# Side-chain chemistry of a minibinder for a TIGR02444 family protein

The target was a TIGR02444 family protein from Alphaproteobacteria, possibly a single domain of it. Its binding site was largely helical, with aromatic and aliphatic side chains alongside charged ones.

Target sequence: MAIFSTAVFPPSQLWDYAVKLYNDAGVSAACLRLQDRRGLDVNMLLFCLWAAASGRGRLSEEELRAGIAAGQRWQAEVVAPLRHVRRFLKGPISPADNRLASELGRGVADGELFAEHMEIQFLNEILNRPATGSFGVEERGGAAADNLTAYLNHVTETIDTEDLSDLLIIWQQAFPEADPRLTGLFAA

Starting minibinder, 67 residues: SFYDYLFDHINVLDYSETYKKFRKFYDENGGDEDELLDFLSELFPEFSDDDIEWFMEFLLDKIEDDD

Every structure and binding outcome described here came from computation, and none was measured in an experiment.

In the starting model, the binder met the target through its N-terminal loop, helix 1 and helix 3. Each trial changed the best design so far, called the baseline, and was compared with it. Changes were carried forward only when they improved the prediction.

## The N-terminal loop and its junction with helix 1

Trial 1 combined I10L in the loop with V12A in helix 1. The binder's I10 only grazed the target's L113 and E116, while V12 rested against the target's W15, E116 and H117. The model predicted greatly impaired binding. The variant could not be placed reliably, so its contacts were unknown. Alanine may have been too small to preserve the packing, but the two changes were not separated.

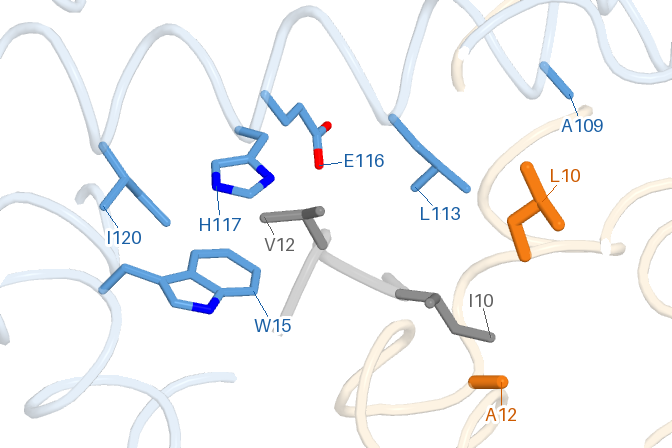
V12A and I10L laid onto the baseline pose near the target's W15, L113, E116 and H117, with old side chains gray, new ones orange and target residues blue. The close-ups each come from a single predicted structure, whose polar contacts are dashed; the description keeps to bonds found in a majority of the models.

Trial 2 paired N11L in the loop with D65N in helix 3. The old side chains lay against the target's Y22 and A2, respectively. Relative to the baseline, the pair sharply lowered predicted affinity. No dependable bound arrangement emerged, leaving it unclear whether the loss of the amide at 11 or of the charge at 65 mattered more.

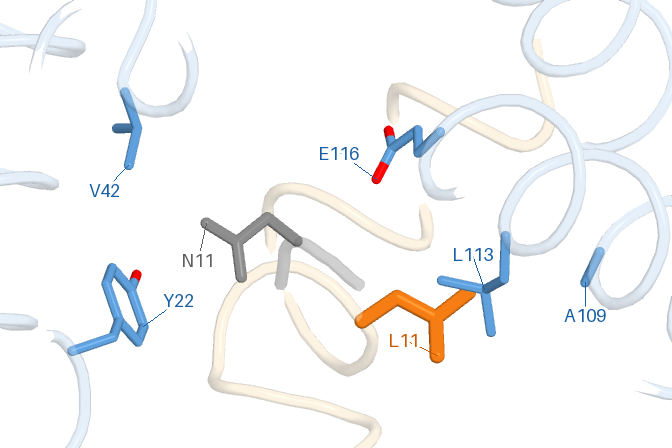
N11L laid onto the baseline pose near the target's Y22, V42, L113 and E116.

Trial 3 combined two loop changes, D4E and N11L. The binder's D4 had no lasting contact, and N11 touched the target's Y22. With these changes, computed affinity fell steeply, and the pose was again uncertain. As the change shared with trial 2, N11L was the likelier cause, perhaps because the entry to helix 1 needed a small polar residue, though it was never tested alone.

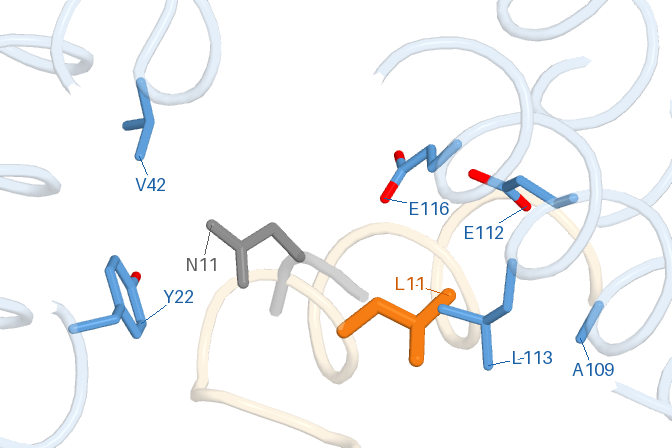
N11L overlaid on the baseline pose beside the target's Y22, V42, E112 and E116.

## Helix 1, the end of helix 3 and the loop

Trial 4 made S16V in helix 1 and D65E in helix 3. The serine sat against the target's W15, and the aspartate against its A2. The predicted outcome was a more stable complex, and both changes entered the baseline.

The new valine packed against the target's F9 and W15, and the binder's V12 and Y15 also reached F9. The binder's Y5 gained contact with the target's R87, while its E57 stopped packing against R106. The new glutamate lay near the target's like-charged D110. A nonpolar side chain beside aromatic rings was thus the more plausible benefit, although neither change was isolated.

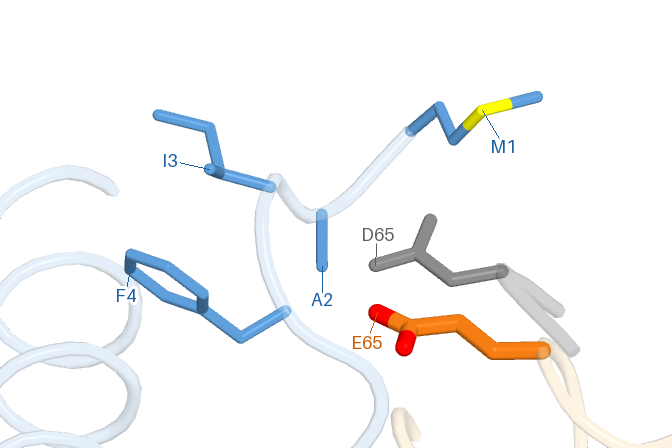
D65E with the target's M1, A2, I3 and F4.

Trial 5 joined V12I in helix 1 with K62S in helix 3. The valine nestled among the target's F9, W15, L113, E116 and H117, with a backbone hydrogen bond to E116. The lysine formed a salt bridge with the target's D110. Modelling indicated impaired binding. Isoleucine kept similar packing but lacked the hydrogen bond, serine found no steady partner, and the binder's N11 lost a hydrogen bond to the target's Y22. Any of these polar losses could have contributed.

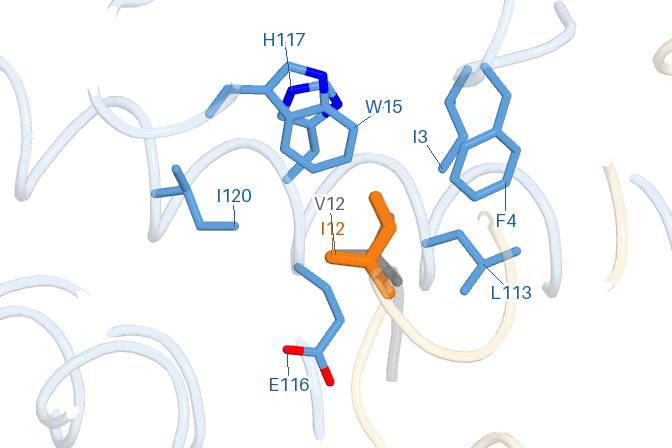
V12I among the target's F4, W15, L113, E116 and H117.

Trial 6 made D8Y in the loop, where the aspartate formed salt bridges with the target's R83, R86 and R87. Against the baseline, the change greatly lowered predicted affinity. The model gave no trustworthy pose, but a neutral ring was presumably a poor substitute for a carboxylate facing clustered arginines.

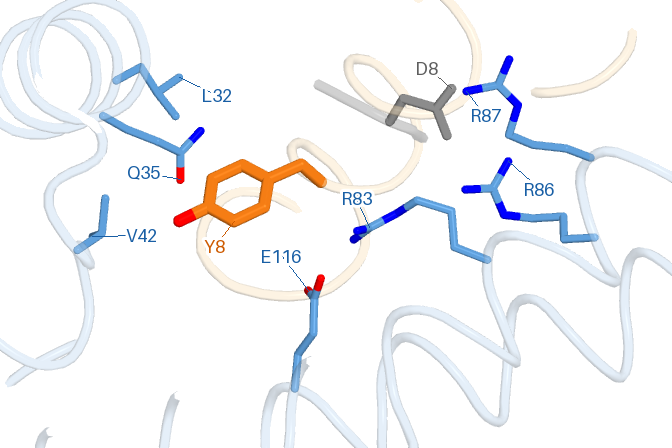
D8Y laid onto the baseline pose near the target's R83, R86 and R87.

Trial 7 combined L13F in helix 1 with D61Y in helix 3. The leucine occupied a pocket formed by the target's W15, A18, V19, Y22 and I120, and the aspartate paired with its R106. With both changes, expected affinity fell far below the baseline.

Phenylalanine kept the pocket contacts and reached the target's L46. Tyrosine lay against the target's R106 and D110 without a salt bridge, and the binder's V12 lost its backbone hydrogen bond. Lost charge pairing or a nudge to helix 1 may have outweighed the added packing.

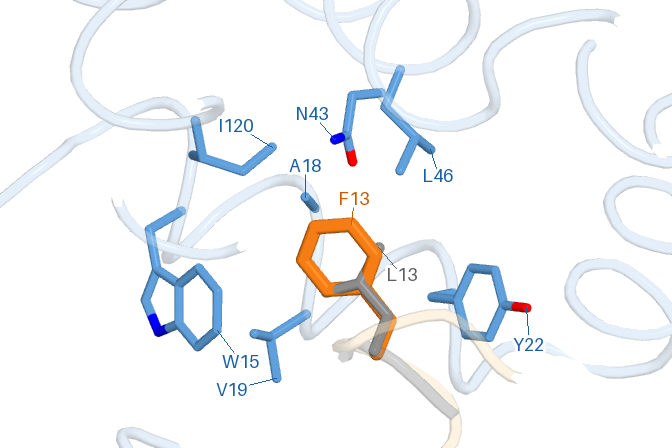
L13F amid the target's W15, A18, V19, Y22, L46 and I120.

Trial 8 made Y5D in the loop, where the ring leaned on the target's R87 and K90. The computed outcome was a stabilized complex, and Y5D joined the baseline. The aspartate formed salt bridges with the target's R86 and K90, although helix 1 lost its contacts with the target's F9. This basic patch apparently rewarded negative charge more than aromatic packing, in keeping with trial 6.

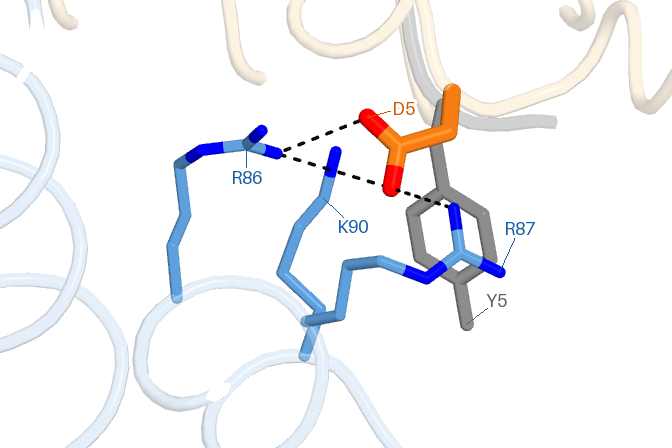
Y5D beside the target's R86, R87 and K90.

## The contact faces of helices 1 and 3

Trial 9 made L13Y, replacing the leucine in the pocket around the target's W15, Y22 and I120. The model reported essentially unaltered binding, so leucine stayed. Tyrosine added packing against the target's V42 and L46 and a hydrogen bond to its N43. However, the binder's D8 and V12 lost packing against the target's R83 and L113, respectively, so gains and losses may have cancelled. The pocket's tolerance of a ring suggested that bulk at 13 did not by itself explain trial 7.

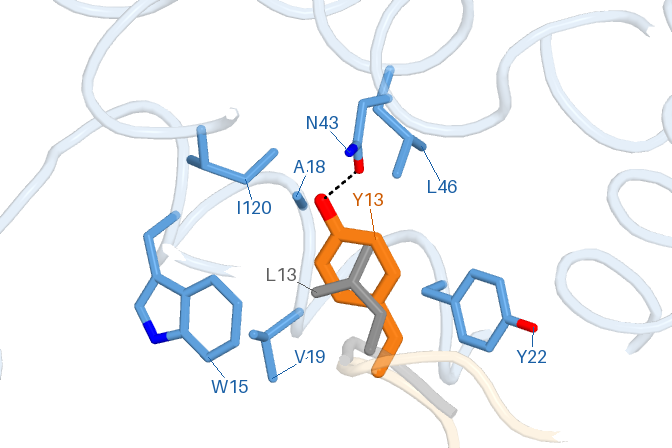
L13Y with the target's W15, Y22, N43, L46 and I120.

Trial 10 made E17V in helix 1, where the glutamate brushed the target's Y22, N23 and S28. The change kept predicted affinity near the baseline and was not retained. Valine packed against the target's N23, while the binder's E57 slipped off R106. Position 17 seemed too peripheral for its charge to matter much.

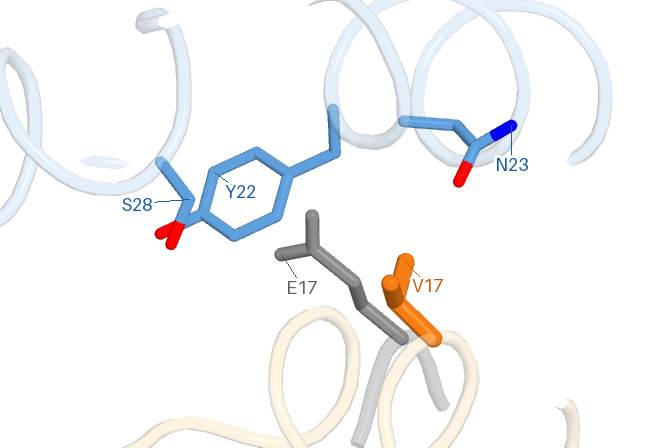
E17V near the target's Y22, N23 and S28.

Trial 11 made E57Y in helix 3, where the glutamate lay along the target's R106. With tyrosine, modelled affinity stayed about where it was, and the baseline stood. The ring rested on the same arginine, suggesting that either side chain could supply this contact.

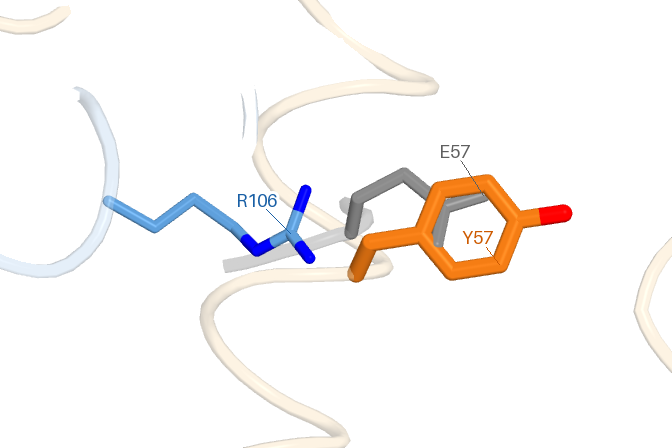
E57Y beside the target's R106.

Trial 12 made D61E one turn further along, lengthening an acid that paired with the target's R106. The predicted outcome was a complex of about the same stability, so aspartate remained. Glutamate preserved the salt bridge and added packing against that arginine. Charge probably mattered more here than length.

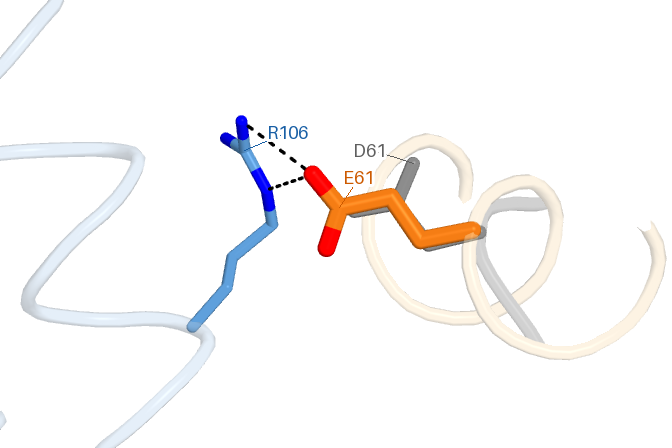
D61E beside the target's R106.

Trial 13 made D51Q, also in helix 3, where the aspartate formed a salt bridge with the target's K90. Model output pointed to impaired binding. Glutamine held no persistent contact, and the binder's D8 lost packing against the target's R87. The likely cost was the removal of a charge partner from the basic patch.

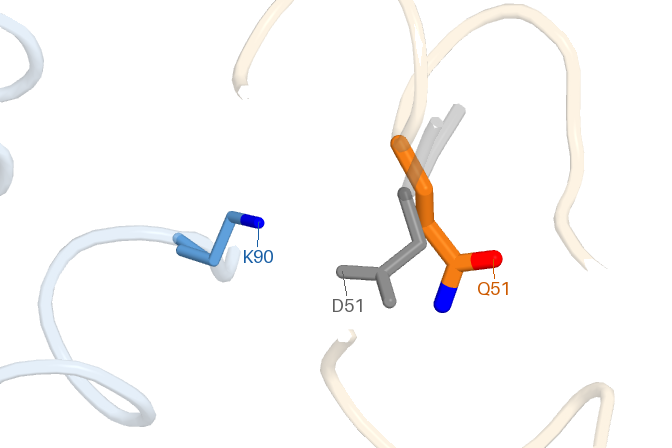
D51Q with the target's K90.

## Along the loop and into helix 1

Trial 14 made F7Y, adding a hydroxyl to a loop ring that touched the target's R86, A109 and L113. Compared with the baseline, this lowered predicted affinity. Tyrosine kept the same neighbours and helix 1 regained the target's F9, while the binder's D8 and E57 lost packing against R87 and R106, respectively. The contacts offered no clear explanation, though the hydroxyl may have been costly to bury.

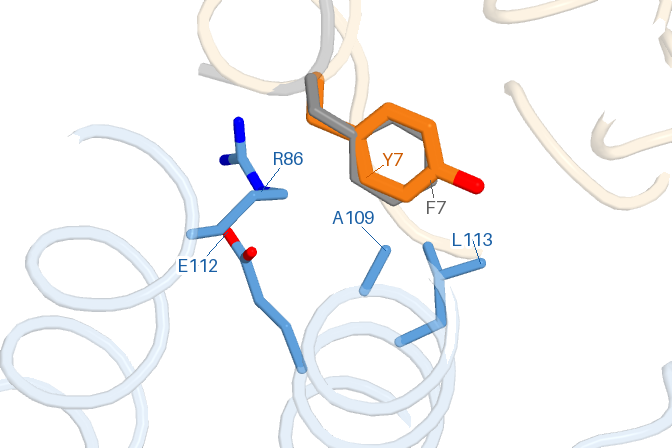
F7Y among the target's R86, A109, E112 and L113.

Trial 15 made N11W at the end of the loop, where the asparagine lightly touched the target's Y22, V42, L113 and E116. With tryptophan, computed affinity fell. The indole packed against the target's Y22, V42, N43, L46 and E116, but the binder's D8 lost packing against R83 and R87. The large ring may have gained its contacts by displacing the loop.

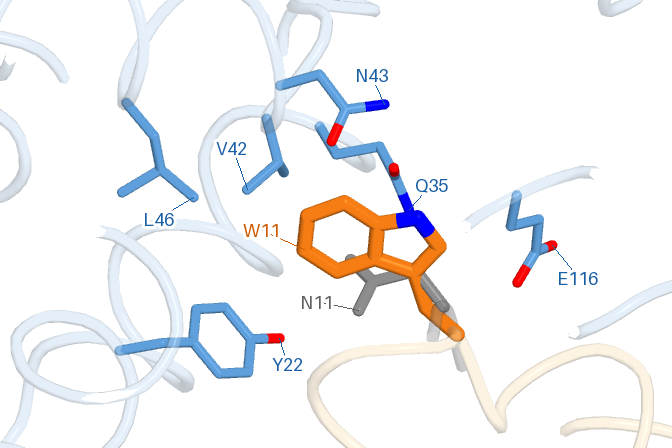
N11W with the target's Y22, V42, N43, L46 and E116.

Trial 16 applied D8Y to the baseline that now carried D5. The binder's D8 formed salt bridges with the target's R83, R86 and R87 and packed against R83 and R87. The modelled outcome was a destabilized complex. Tyrosine retained only the packing against R83. The penalty was smaller than in trial 6, possibly because D5 helped hold the loop on the basic patch.

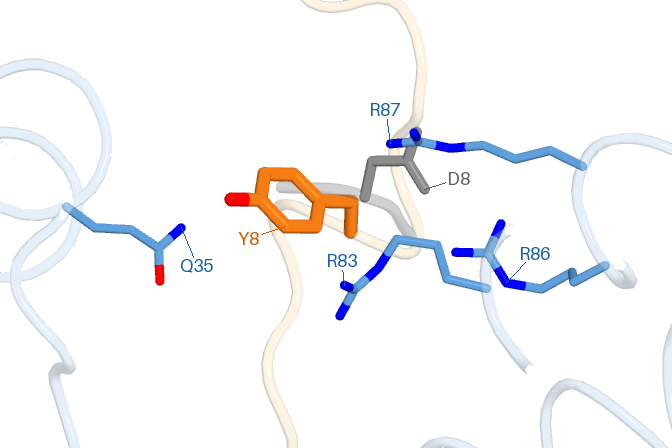
D8Y near the target's Q35, R83, R86 and R87.

Trial 17 combined V12A and E17V in helix 1. The binder's V12 contacted the target's F4, W15, L113, E116 and H117, with a backbone hydrogen bond to E116, while E17 skimmed the target's Y22, N23 and S28. The model predicted impaired binding.

Alanine touched only the target's F9, W15 and H117, and the hydrogen bond was gone. The new valine lay against the target's Y22 and N23, and the binder's D14 switched its hydrogen bond from Y22 to S28. Since E17V alone had been neutral, the smaller side chain at 12 was the probable cause.

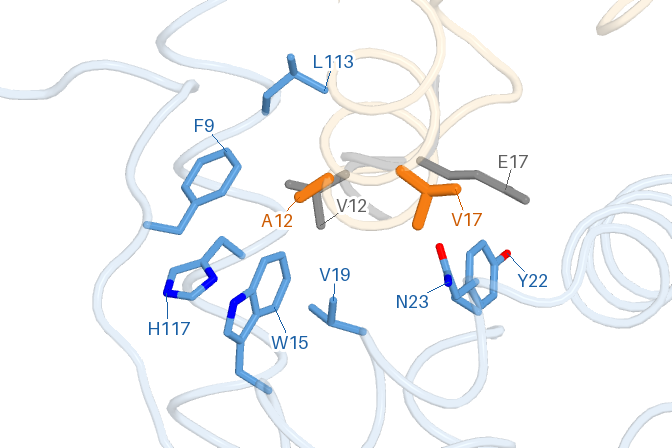
V12A and E17V with the target's F9, W15, Y22, N23 and H117.

Trial 18 made D14E in helix 1, where the aspartate packed against the target's Y22 and hydrogen-bonded to it. Relative to the baseline, the change raised predicted affinity, and it was kept. Glutamate retained the packing without the hydrogen bond. Nearby, the binder's N11 and E17 gained packing against the target's Y22 and V19, respectively, and the backbone of its L13 hydrogen-bonded to the target's N23. The longer side chain may have let helix 1 settle more closely.

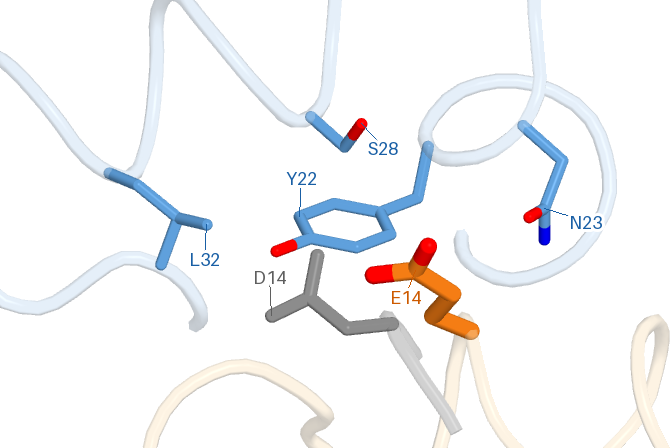
D14E beside the target's Y22, N23, S28 and L32.

## The whole interface

The best design carried Y5D, D14E, S16V and D65E. It was predicted to bind far better than the start, and its interface was modelled with confidence.

Final sequence: SFYDDLFDHINVLEYVETYKKFRKFYDENGGDEDELLDFLSELFPEFSDDDIEWFMEFLLDKIEEDD

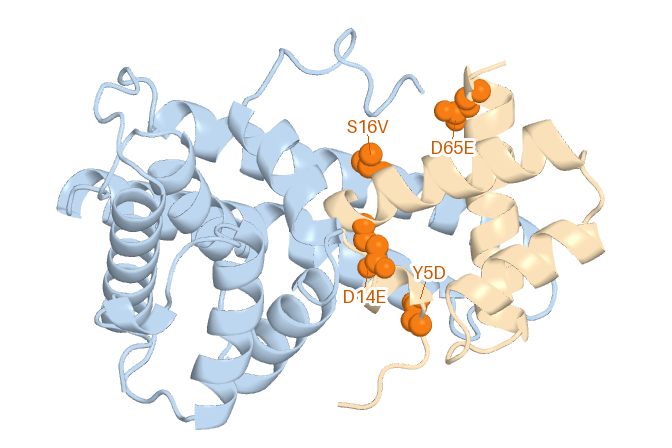
The final complex, with the target pale blue, the binder pale orange and side chains that differ from the start as orange spheres.

The predictions favored acids facing the target's basic patch, with the binder's D5, D8 and D51 pairing with R86, R87 and K90. Adding an acid at 5 helped, whereas neutral replacements at 8 or 51 hurt.

On helix 1, they favored nonpolar side chains around the target's W15: valine at 12, leucine or tyrosine at 13, and probably valine at 16. Glutamate was preferred to aspartate at 14, beside the target's Y22.

On helix 3, the binder's W54 and F58 covered the target's R106 and A109 but were never varied. An acid at 61 and lysine at 62 complemented the target's R106 and D110, although these charges were removed only in paired changes. Binder positions 17 and 57 tolerated the single substitutions tried.

The predictions argued against alanine at 12, tyrosine in place of phenylalanine at 7, and tryptophan or probably leucine in place of asparagine at 11. Overall, they favored matched charges and a close fit along helix 1 over aromatic rings that merely touched more of the target.